Mutations in a minibinder against a Nocardia FCD domain-containing protein

The binder covers a mostly helical surface of an FCD domain-containing protein from Nocardia, running from a tryptophan near the amino terminus, across histidines and asparagines, to aliphatic side chains bordered by charges. It is an 84-residue minibinder with three helices at the interface. All structures and binding changes here are computed predictions, not measurements.

Target sequence: MTWTELHHRTEIVHTVLARAAIDPNDPALFAGIAELDTLFGGVDGLLRALANRWDNHLRVKLELAEIDGRTPLEAYLELAAEQPALRGLLDAHPAIGQTTRERALAR

Starting binder: MSEAEEVVEDIADETIEIAKVVAKRAKKSGSKISKDAFKKLVSERIYEILNDEIFEDSDDKEMMKSIAEALEEIIEEAVEEFMN

The two are predicted to dock like this:
Amino acid sequence: MTWTELHHRTEIVHTVLARAAIDPNDPALFAGIAELDTLFGGVDGLLRALANRWDNHLRVKLELAEIDGRTPLEAYLELAAEQPALRGLLDAHPAIGQTTRERALAR
Amino acid sequence: MSEAEEVVEDIADETIEIAKVVAKRAKKSGSKISKDAFKKLVSERIYEILNDEIFEDSDDKEMMKSIAEALEEIIEEAVEEFMN
């Protein structure tokens, strides 16, 4: 991976999250993004990367909640409030299979 | 490198959150932790996230080294903020 490719991956993520902040159900959410196939393997690859990013953030929030005596649900809601575009995008476009965080909270 | 700094800016909030985890766990366990040990633990957690989110199966050690150098400044700031 080159620095140019890394920069373009970052720009794609910021573009999609900015669109999702307006409307996570926008039919053009992923439209007009060159290199999406090359850098992420298409929409499905981007969605898996974003779900993984959410899971990493949630893991840290869950650790802090455990230390502070807060519930896992409180940790989830805090992250959702901090990153509403990412949560809204993932809600509108669920990846195939559940993430670890979703299984833990579904219990 | 300005590109490495862009990556570091994107994960700055995660770095702060991880620093809080490391500091609070050390306090709860009664462990004395040196500045160097704190920096190592925070760095290791951030490097795991970078490998998972950015590099995936890519093995680009030169880019990782550049990002790690840019991360050191933020981690040193976290040391000053959350240790003692």
């Amino acid at each position: 991976m080159t620095w140019t490719e890394l920069h373009h991956r970052t720009e794609i993520v910021h573009t999609v999250l900015a669109r999702a902040a307006i409307d996570p159900n926008d039919p053009a959410l992923f439209a007009g993004i060159a290199e999406l196939d090359t850098l992420f393997g298409g929409v499905d690859g981007l969605l898996r990367a974003l779900a993984n990013r959410w899971d990493n953030h949630l893991r840290v929030k869950l650790e802090l909640a455990e230390i502070d005596g807060r519930t896992p649900l409180e940790a989830y809601l805090e992250l959702a409030a901090e990153q509403p575009a990412l949560r809204g995008l993932l809600d509108a476009h669920p990846a195939i299979g559940q993430t670890t965080r979703e299984r833990a909270l579904a219990r | 490198m300005s590109e490495a700094e862009e990556v570091v800016e994107d994960i700055a909030d995660e770095t702060i959150e991880i620093a809080k985890v490391v500091a609070k766990r050390a306090k709860k366990s009664g462990s004395k932790i040196s500045k160097d040990a704190f920096k190592k633990l925070v760095s290791e957690r951030i490097y795991e996230i970078l490998n998972d989110e950015i590099f995936e199966d890519s093995d680009d050690k030169e880019m990782m080294k550049s990002i790690a150098e840019a991360l050191e400044e933020i981690i040193e700031e976290a040391v000053e903020e959350f240790m003692n």

Each step mutates the template, the best design so far, which is initially the starting binder.

Step 1 puts asparagine in place of Glu53, which in helix 2 lies against target Arg53 and hydrogen-bonds to target Asn56. Upon this mutation, the complex is predicted to form less readily. Asparagine only grazes target Ala49, probably because it has less reach.

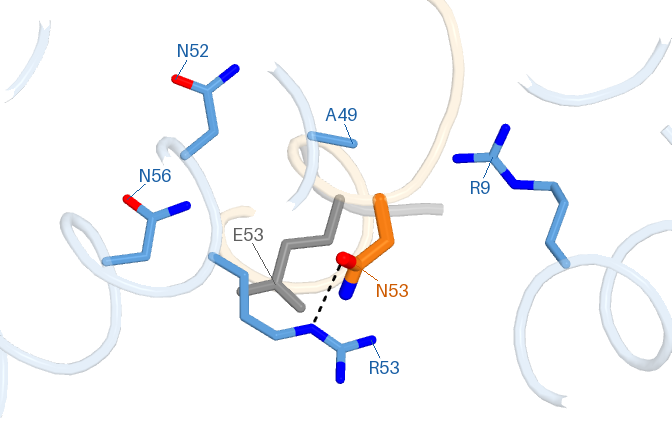
Asparagine (orange) in place of Glu53 (gray), with target residues including Ala49, Arg53 and Asn56 in blue. Each close-up shows one of several predicted models, with close polar atoms joined by dashes; the description keeps to bonds found in a majority of the models.

Step 2 puts alanine in place of Glu14, a helix 1 hydrogen-bond partner of target His57, and lysine in place of Arg45, which salt-bridges from helix 2 to target Glu63. If both are introduced, the computed verdict for binding is severe impairment. No reliable bound arrangement emerges, and neither mutation can be singled out.

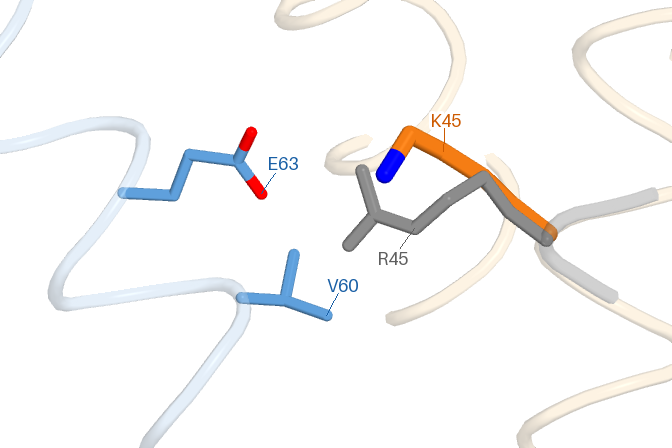
Lysine in place of Arg45, with target Val60 and Glu63.

Step 3 puts histidine in place of Glu6 in helix 1 and phenylalanine in place of Glu56 in a loop. The former glutamate hydrogen-bonds to target His7, and the latter pairs with target Arg9. With these installed, the design is expected to prove an inferior binder. Neither replacement holds a stable contact, suggesting that at least one of those polar links matters.

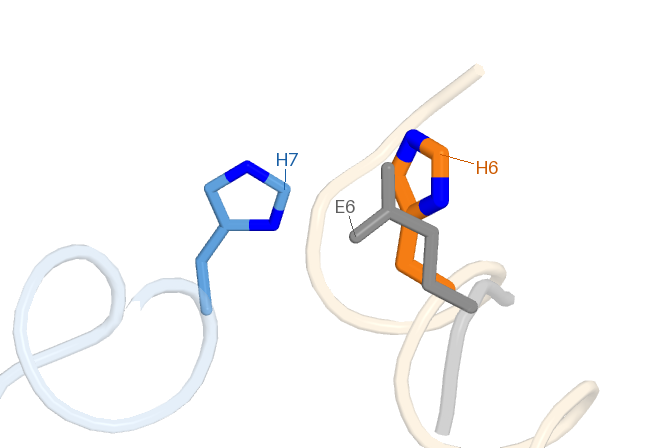
Histidine in place of Glu6, with target His7.

Step 4 puts glutamine in place of Met63, which in helix 3 nestles against target Thr2, Trp3 and Leu6. If this is engineered in, the target is predicted to find the binder a looser partner. Glutamine merely brushes target Met1 and Trp3, and its amide probably suits this nonpolar patch poorly.

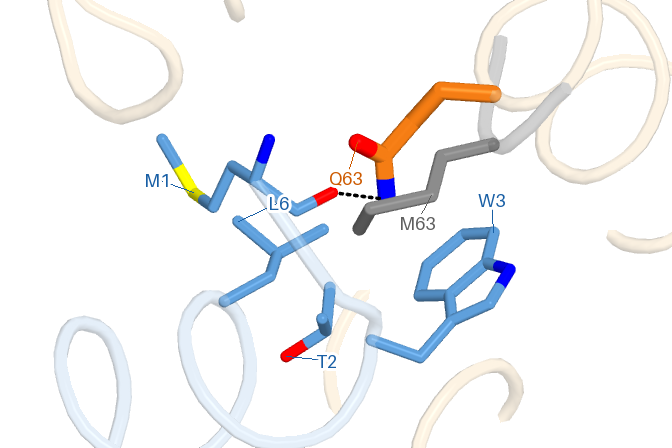
Glutamine in place of Met63, with target Met1, Thr2, Trp3 and Leu6.

Step 5 puts leucine in place of Arg45, the partner of target Glu63. With leucine, the modelled binder may well bind far less avidly. Its placement on the target becomes uncertain, plausibly because a short, uncharged side chain cannot supply the salt bridge.

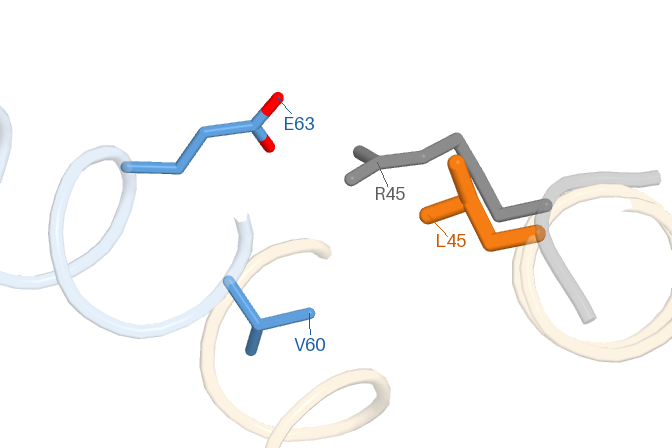
Leucine in place of Arg45, with target Val60 and Glu63.

Step 6 puts histidine in place of Glu14, beside target His57, and aspartate in place of Glu17, which one turn along pairs with target Lys61 and touches target Leu64. Upon these mutations, the modelled complex forms about as readily, and the template stays. Histidine keeps the hydrogen bond and aspartate the salt bridge, which may explain the even result.

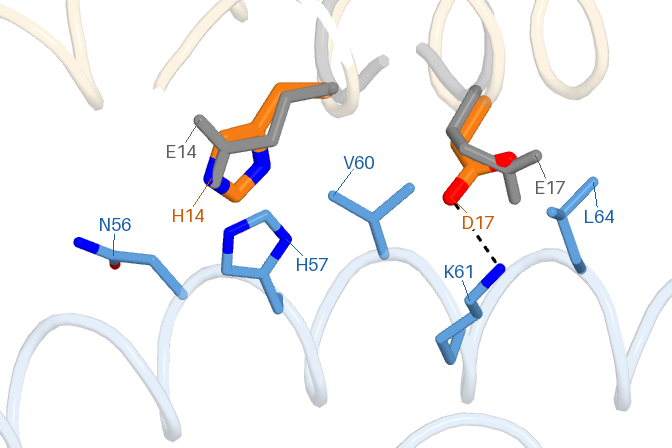
Histidine in place of Glu14 and aspartate in place of Glu17, with target His57, Lys61 and Leu64.

Step 7 puts histidine in place of Lys24 and lysine in place of Arg25. Both original helix 1 residues rest on target Ile67, and they pair with target Asp68 and Glu63, respectively. If the two are introduced, the predicted verdict is impaired binding. Histidine retains only the Ile67 contact and lysine only the Glu63 bridge, so either loss could contribute.

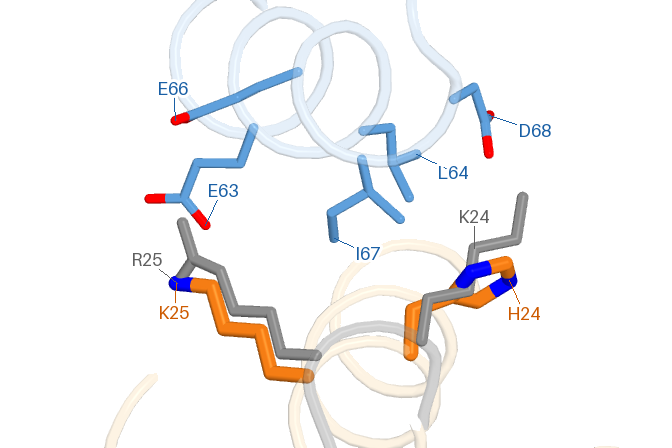
Histidine in place of Lys24 and lysine in place of Arg25, with target Glu63, Ile67 and Asp68.

Step 8 puts methionine in place of Lys24, the neighbor of target Ile67 and Asp68. With methionine installed, the design is computed to be a roughly equivalent binder, and it is not adopted. The packing survives without the salt bridge, suggesting that this charge pair is dispensable.

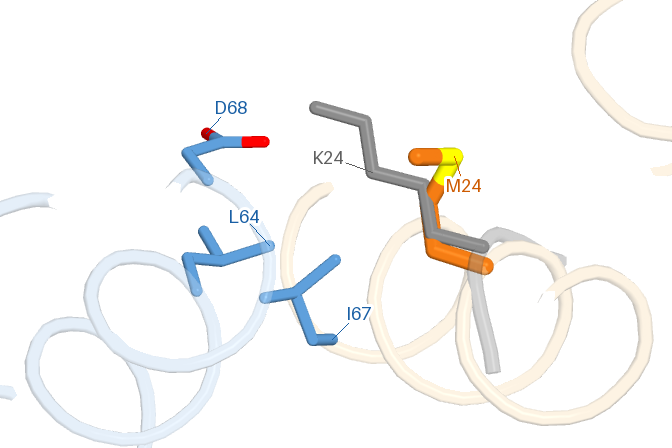
Methionine in place of Lys24, with target Leu64, Ile67 and Asp68.

Step 9 combines isoleucine in place of Val7, which meets target Leu6 from helix 1, with asparagine in place of Glu53, beside target Arg53 and Asn56. If both are built in, the target is expected to find a much looser partner. No dependable complex is modelled. Asparagine alone costs less, so the bulkier isoleucine may add to the harm.

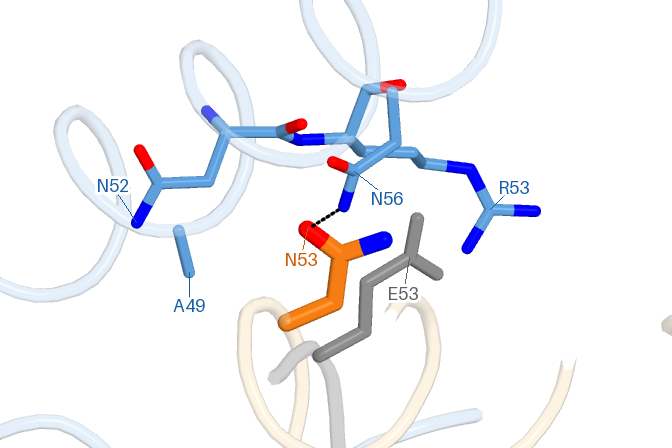
Asparagine in place of Glu53, with target Ala49, Asn52, Arg53 and Asn56.

Step 10 puts lysine in place of Glu14, the partner of target His57, and tyrosine in place of Phe55, which skims target Met1 from helix 2. With this pair, the predictions suggest that the binder may well bind far less avidly. The bound geometry is too uncertain for contacts to explain why.

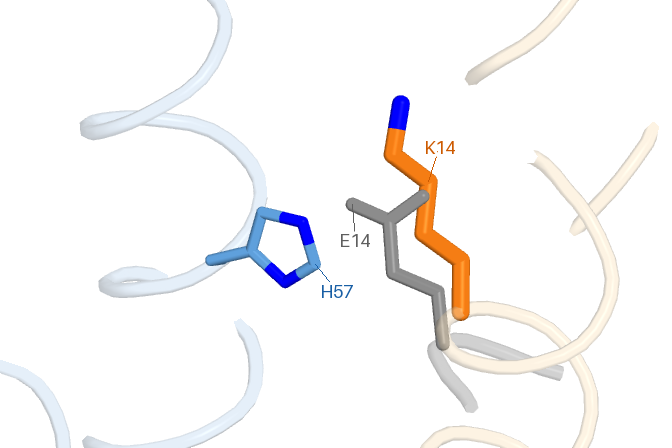
Lysine in place of Glu14, with target His57.

Step 11 puts alanine in place of Ser66, which in helix 3 lies against target Trp3. Upon this mutation, the complex is predicted to form more readily, and the design becomes the template. Alanine keeps the contact, and binder Ile54 now reaches target Met1. A methyl group probably suits the indole ring better than a polar side chain does.

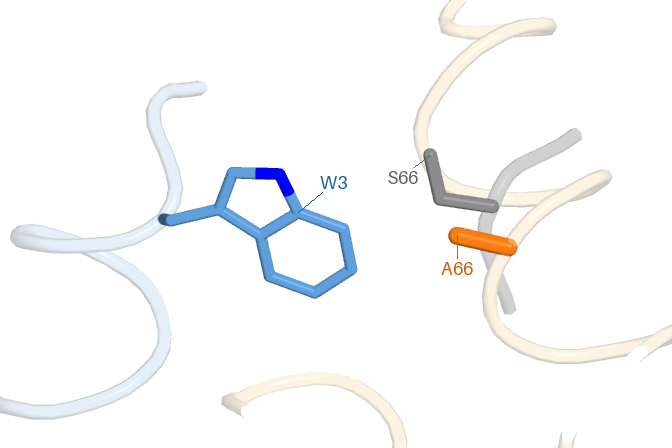
Alanine in place of Ser66, with target Trp3.

Step 12 tests only lysine in place of Glu14, the partner of target His57. If it is introduced, the computed verdict for binding is severe impairment. The binder finds no well-defined position, perhaps because a positive charge is unwelcome near target His57 and Lys61.

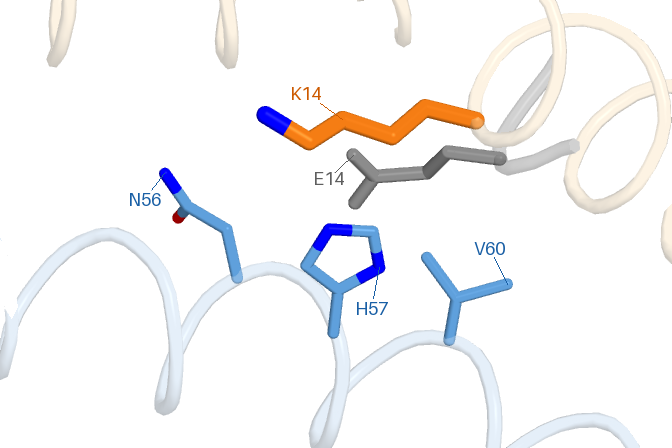
Lysine in place of Glu14, with target Asn56, His57 and Val60.

Step 13 tests only aspartate in place of Glu17, which contacts target Lys61 and Leu64. With aspartate installed, the design is predicted to prove a far superior binder, and it becomes the template. Both contacts persist and a hydrogen bond to target His57 appears. The shorter side chain seems to position its carboxylate better, despite the nearby negative charge of target Glu82. Binder His14 may mask this benefit in step 6, although the templates also differ.

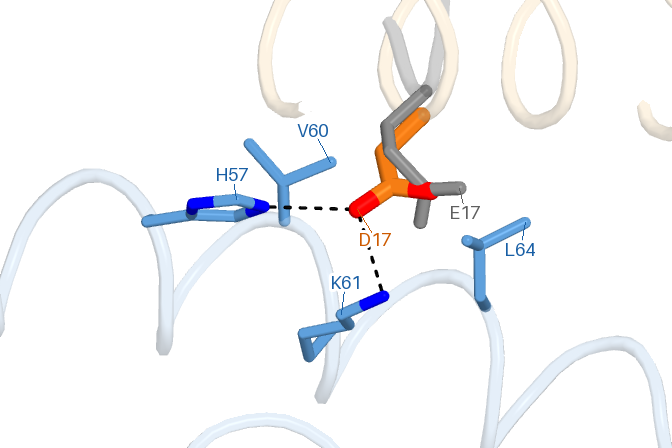
Aspartate in place of Glu17, with target His57, Val60, Lys61 and Leu64.

Step 14 puts alanine in place of Glu14, which leans on target His57, and isoleucine in place of Val21, which meets target Glu63 and Leu64 from helix 1. If both are engineered in, the target is expected to find a far looser partner. Alanine still touches the histidine and isoleucine also reaches target Ile67, but binder Asp17 loses its hydrogen bond. That loss may matter, though neither mutation is isolated.

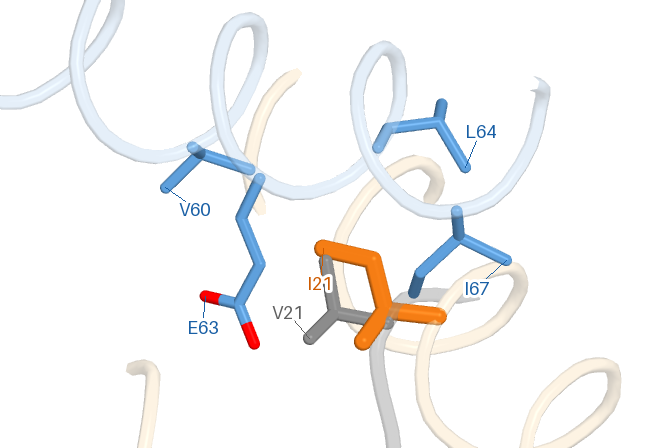
Isoleucine in place of Val21, with target Val60, Glu63, Leu64 and Ile67.

Step 15 puts tyrosine in place of Arg45, the salt-bridge partner of target Glu63. With tyrosine, the modelled binder may well hold the target much less avidly. The new residue lies against target Val60 and hydrogen-bonds to target Glu63, but these neutral contacts apparently cannot replace arginine's charged one.

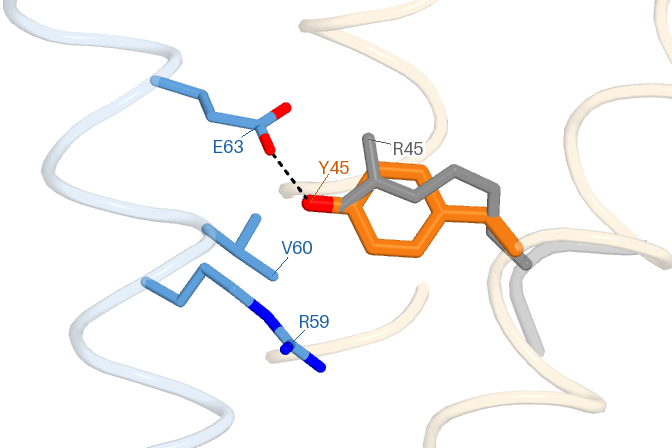
Tyrosine in place of Arg45, with target Arg59, Val60 and Glu63.

Step 16 puts lysine in place of Arg25, which pairs with target Glu63, and serine in place of Asp52, which hydrogen-bonds from helix 2 to target Asn52 and Asn56. Upon these mutations, the computed complex forms more readily, and both enter the template. Lysine keeps the bridge and touches target Ile67, while serine keeps both hydrogen bonds and adds a backbone one to target Asn52. Either mutation could supply the gain.

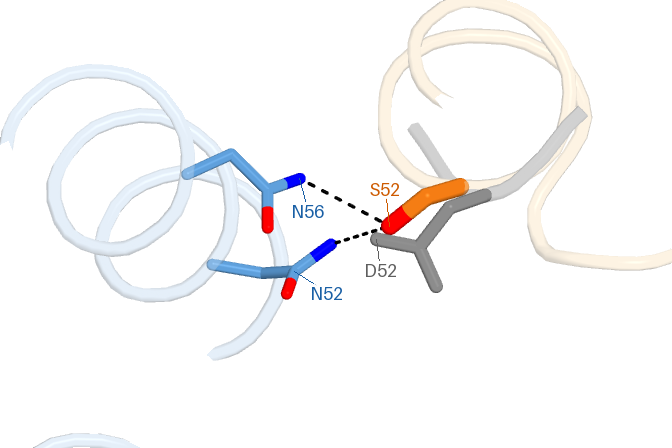
Serine in place of Asp52, with target Asn52 and Asn56.

Step 17 gives this template asparagine in place of Glu53, which packs and hydrogen-bonds with target Arg53 and Asn56. If it is introduced, the predicted verdict is impaired binding. Asparagine still touches the arginine and bonds to target Asn56, but loses the backbone bond to the former and the packing against the latter. Shorter reach is again a plausible cause.

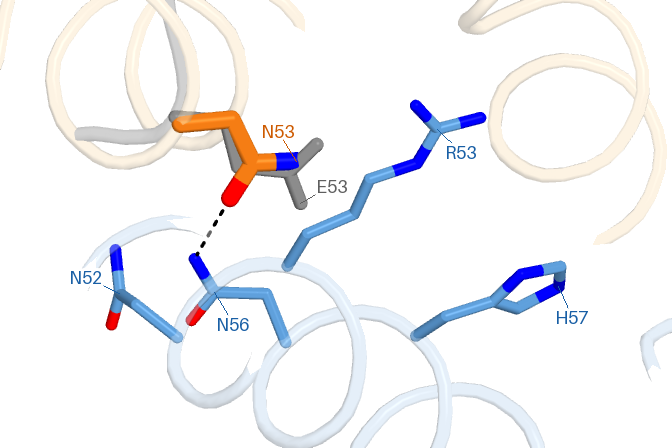
Asparagine in place of Glu53, with target Asn52, Arg53, Asn56 and His57.

Step 18 puts leucine in place of both Glu3, which touches target Trp3 and His7 from helix 1, and Val7, which touches target Leu6. With these installed, the design is expected to prove a far inferior binder. Binder Leu3 adds a contact with target Leu6, but binder Leu7 only grazes the target, and binder Ala4 and Glu6 lose their links to target Trp3 and His7, respectively. The leucines may shift this end of the helix.

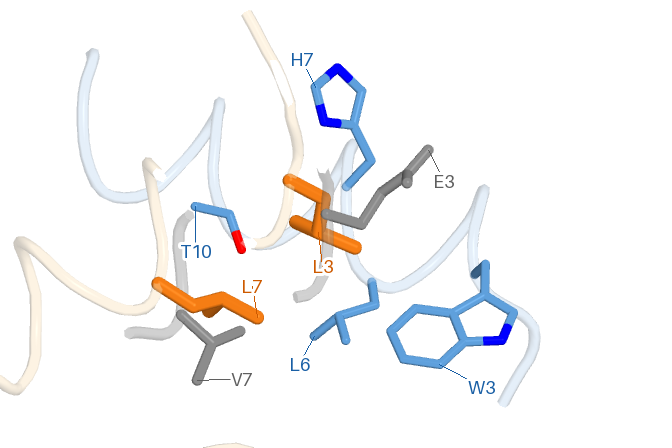
Leucine in place of Glu3 and Val7, with target Trp3, Leu6, His7 and Thr10.

The best design is the template from step 16, carrying Asp17, Lys25, Ser52 and Ala66. It is predicted to bind far better than the starting binder, with a confidently modelled interface.

Final binder: MSEAEEVVEDIADETIDIAKVVAKKAKKSGSKISKDAFKKLVSERIYEILNSEIFEDSDDKEMMKAIAEALEEIIEEAVEEFMN

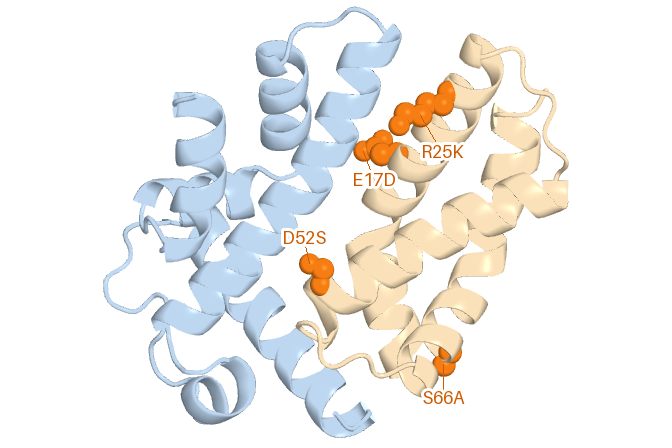
The final complex, with the target pale blue, the binder pale orange and side chains that differ from the start as orange spheres.

At the center of this surface, the predictions favor aspartate at binder position 17, facing target His57 and Lys61, and arginine at position 45, facing target Glu63. They also favor glutamate at binder positions 14 and 53, beside target His57 and Arg53, respectively. Around target Trp3 and Leu6, they prefer the binder's nonpolar Val7, Met63 and Ala66. Binder Lys25 and Ser52 are favored as a pair, and position 24 accepts lysine or methionine.

The predictions argue against lysine at binder position 14, neutral replacements at 45, asparagine at 53 and glutamine at 63. Less certainly, because the evidence comes from paired mutations, they discourage alanine at 14, lysine at 45, a larger side chain at 7 and removal of the glutamates at 6 and 56.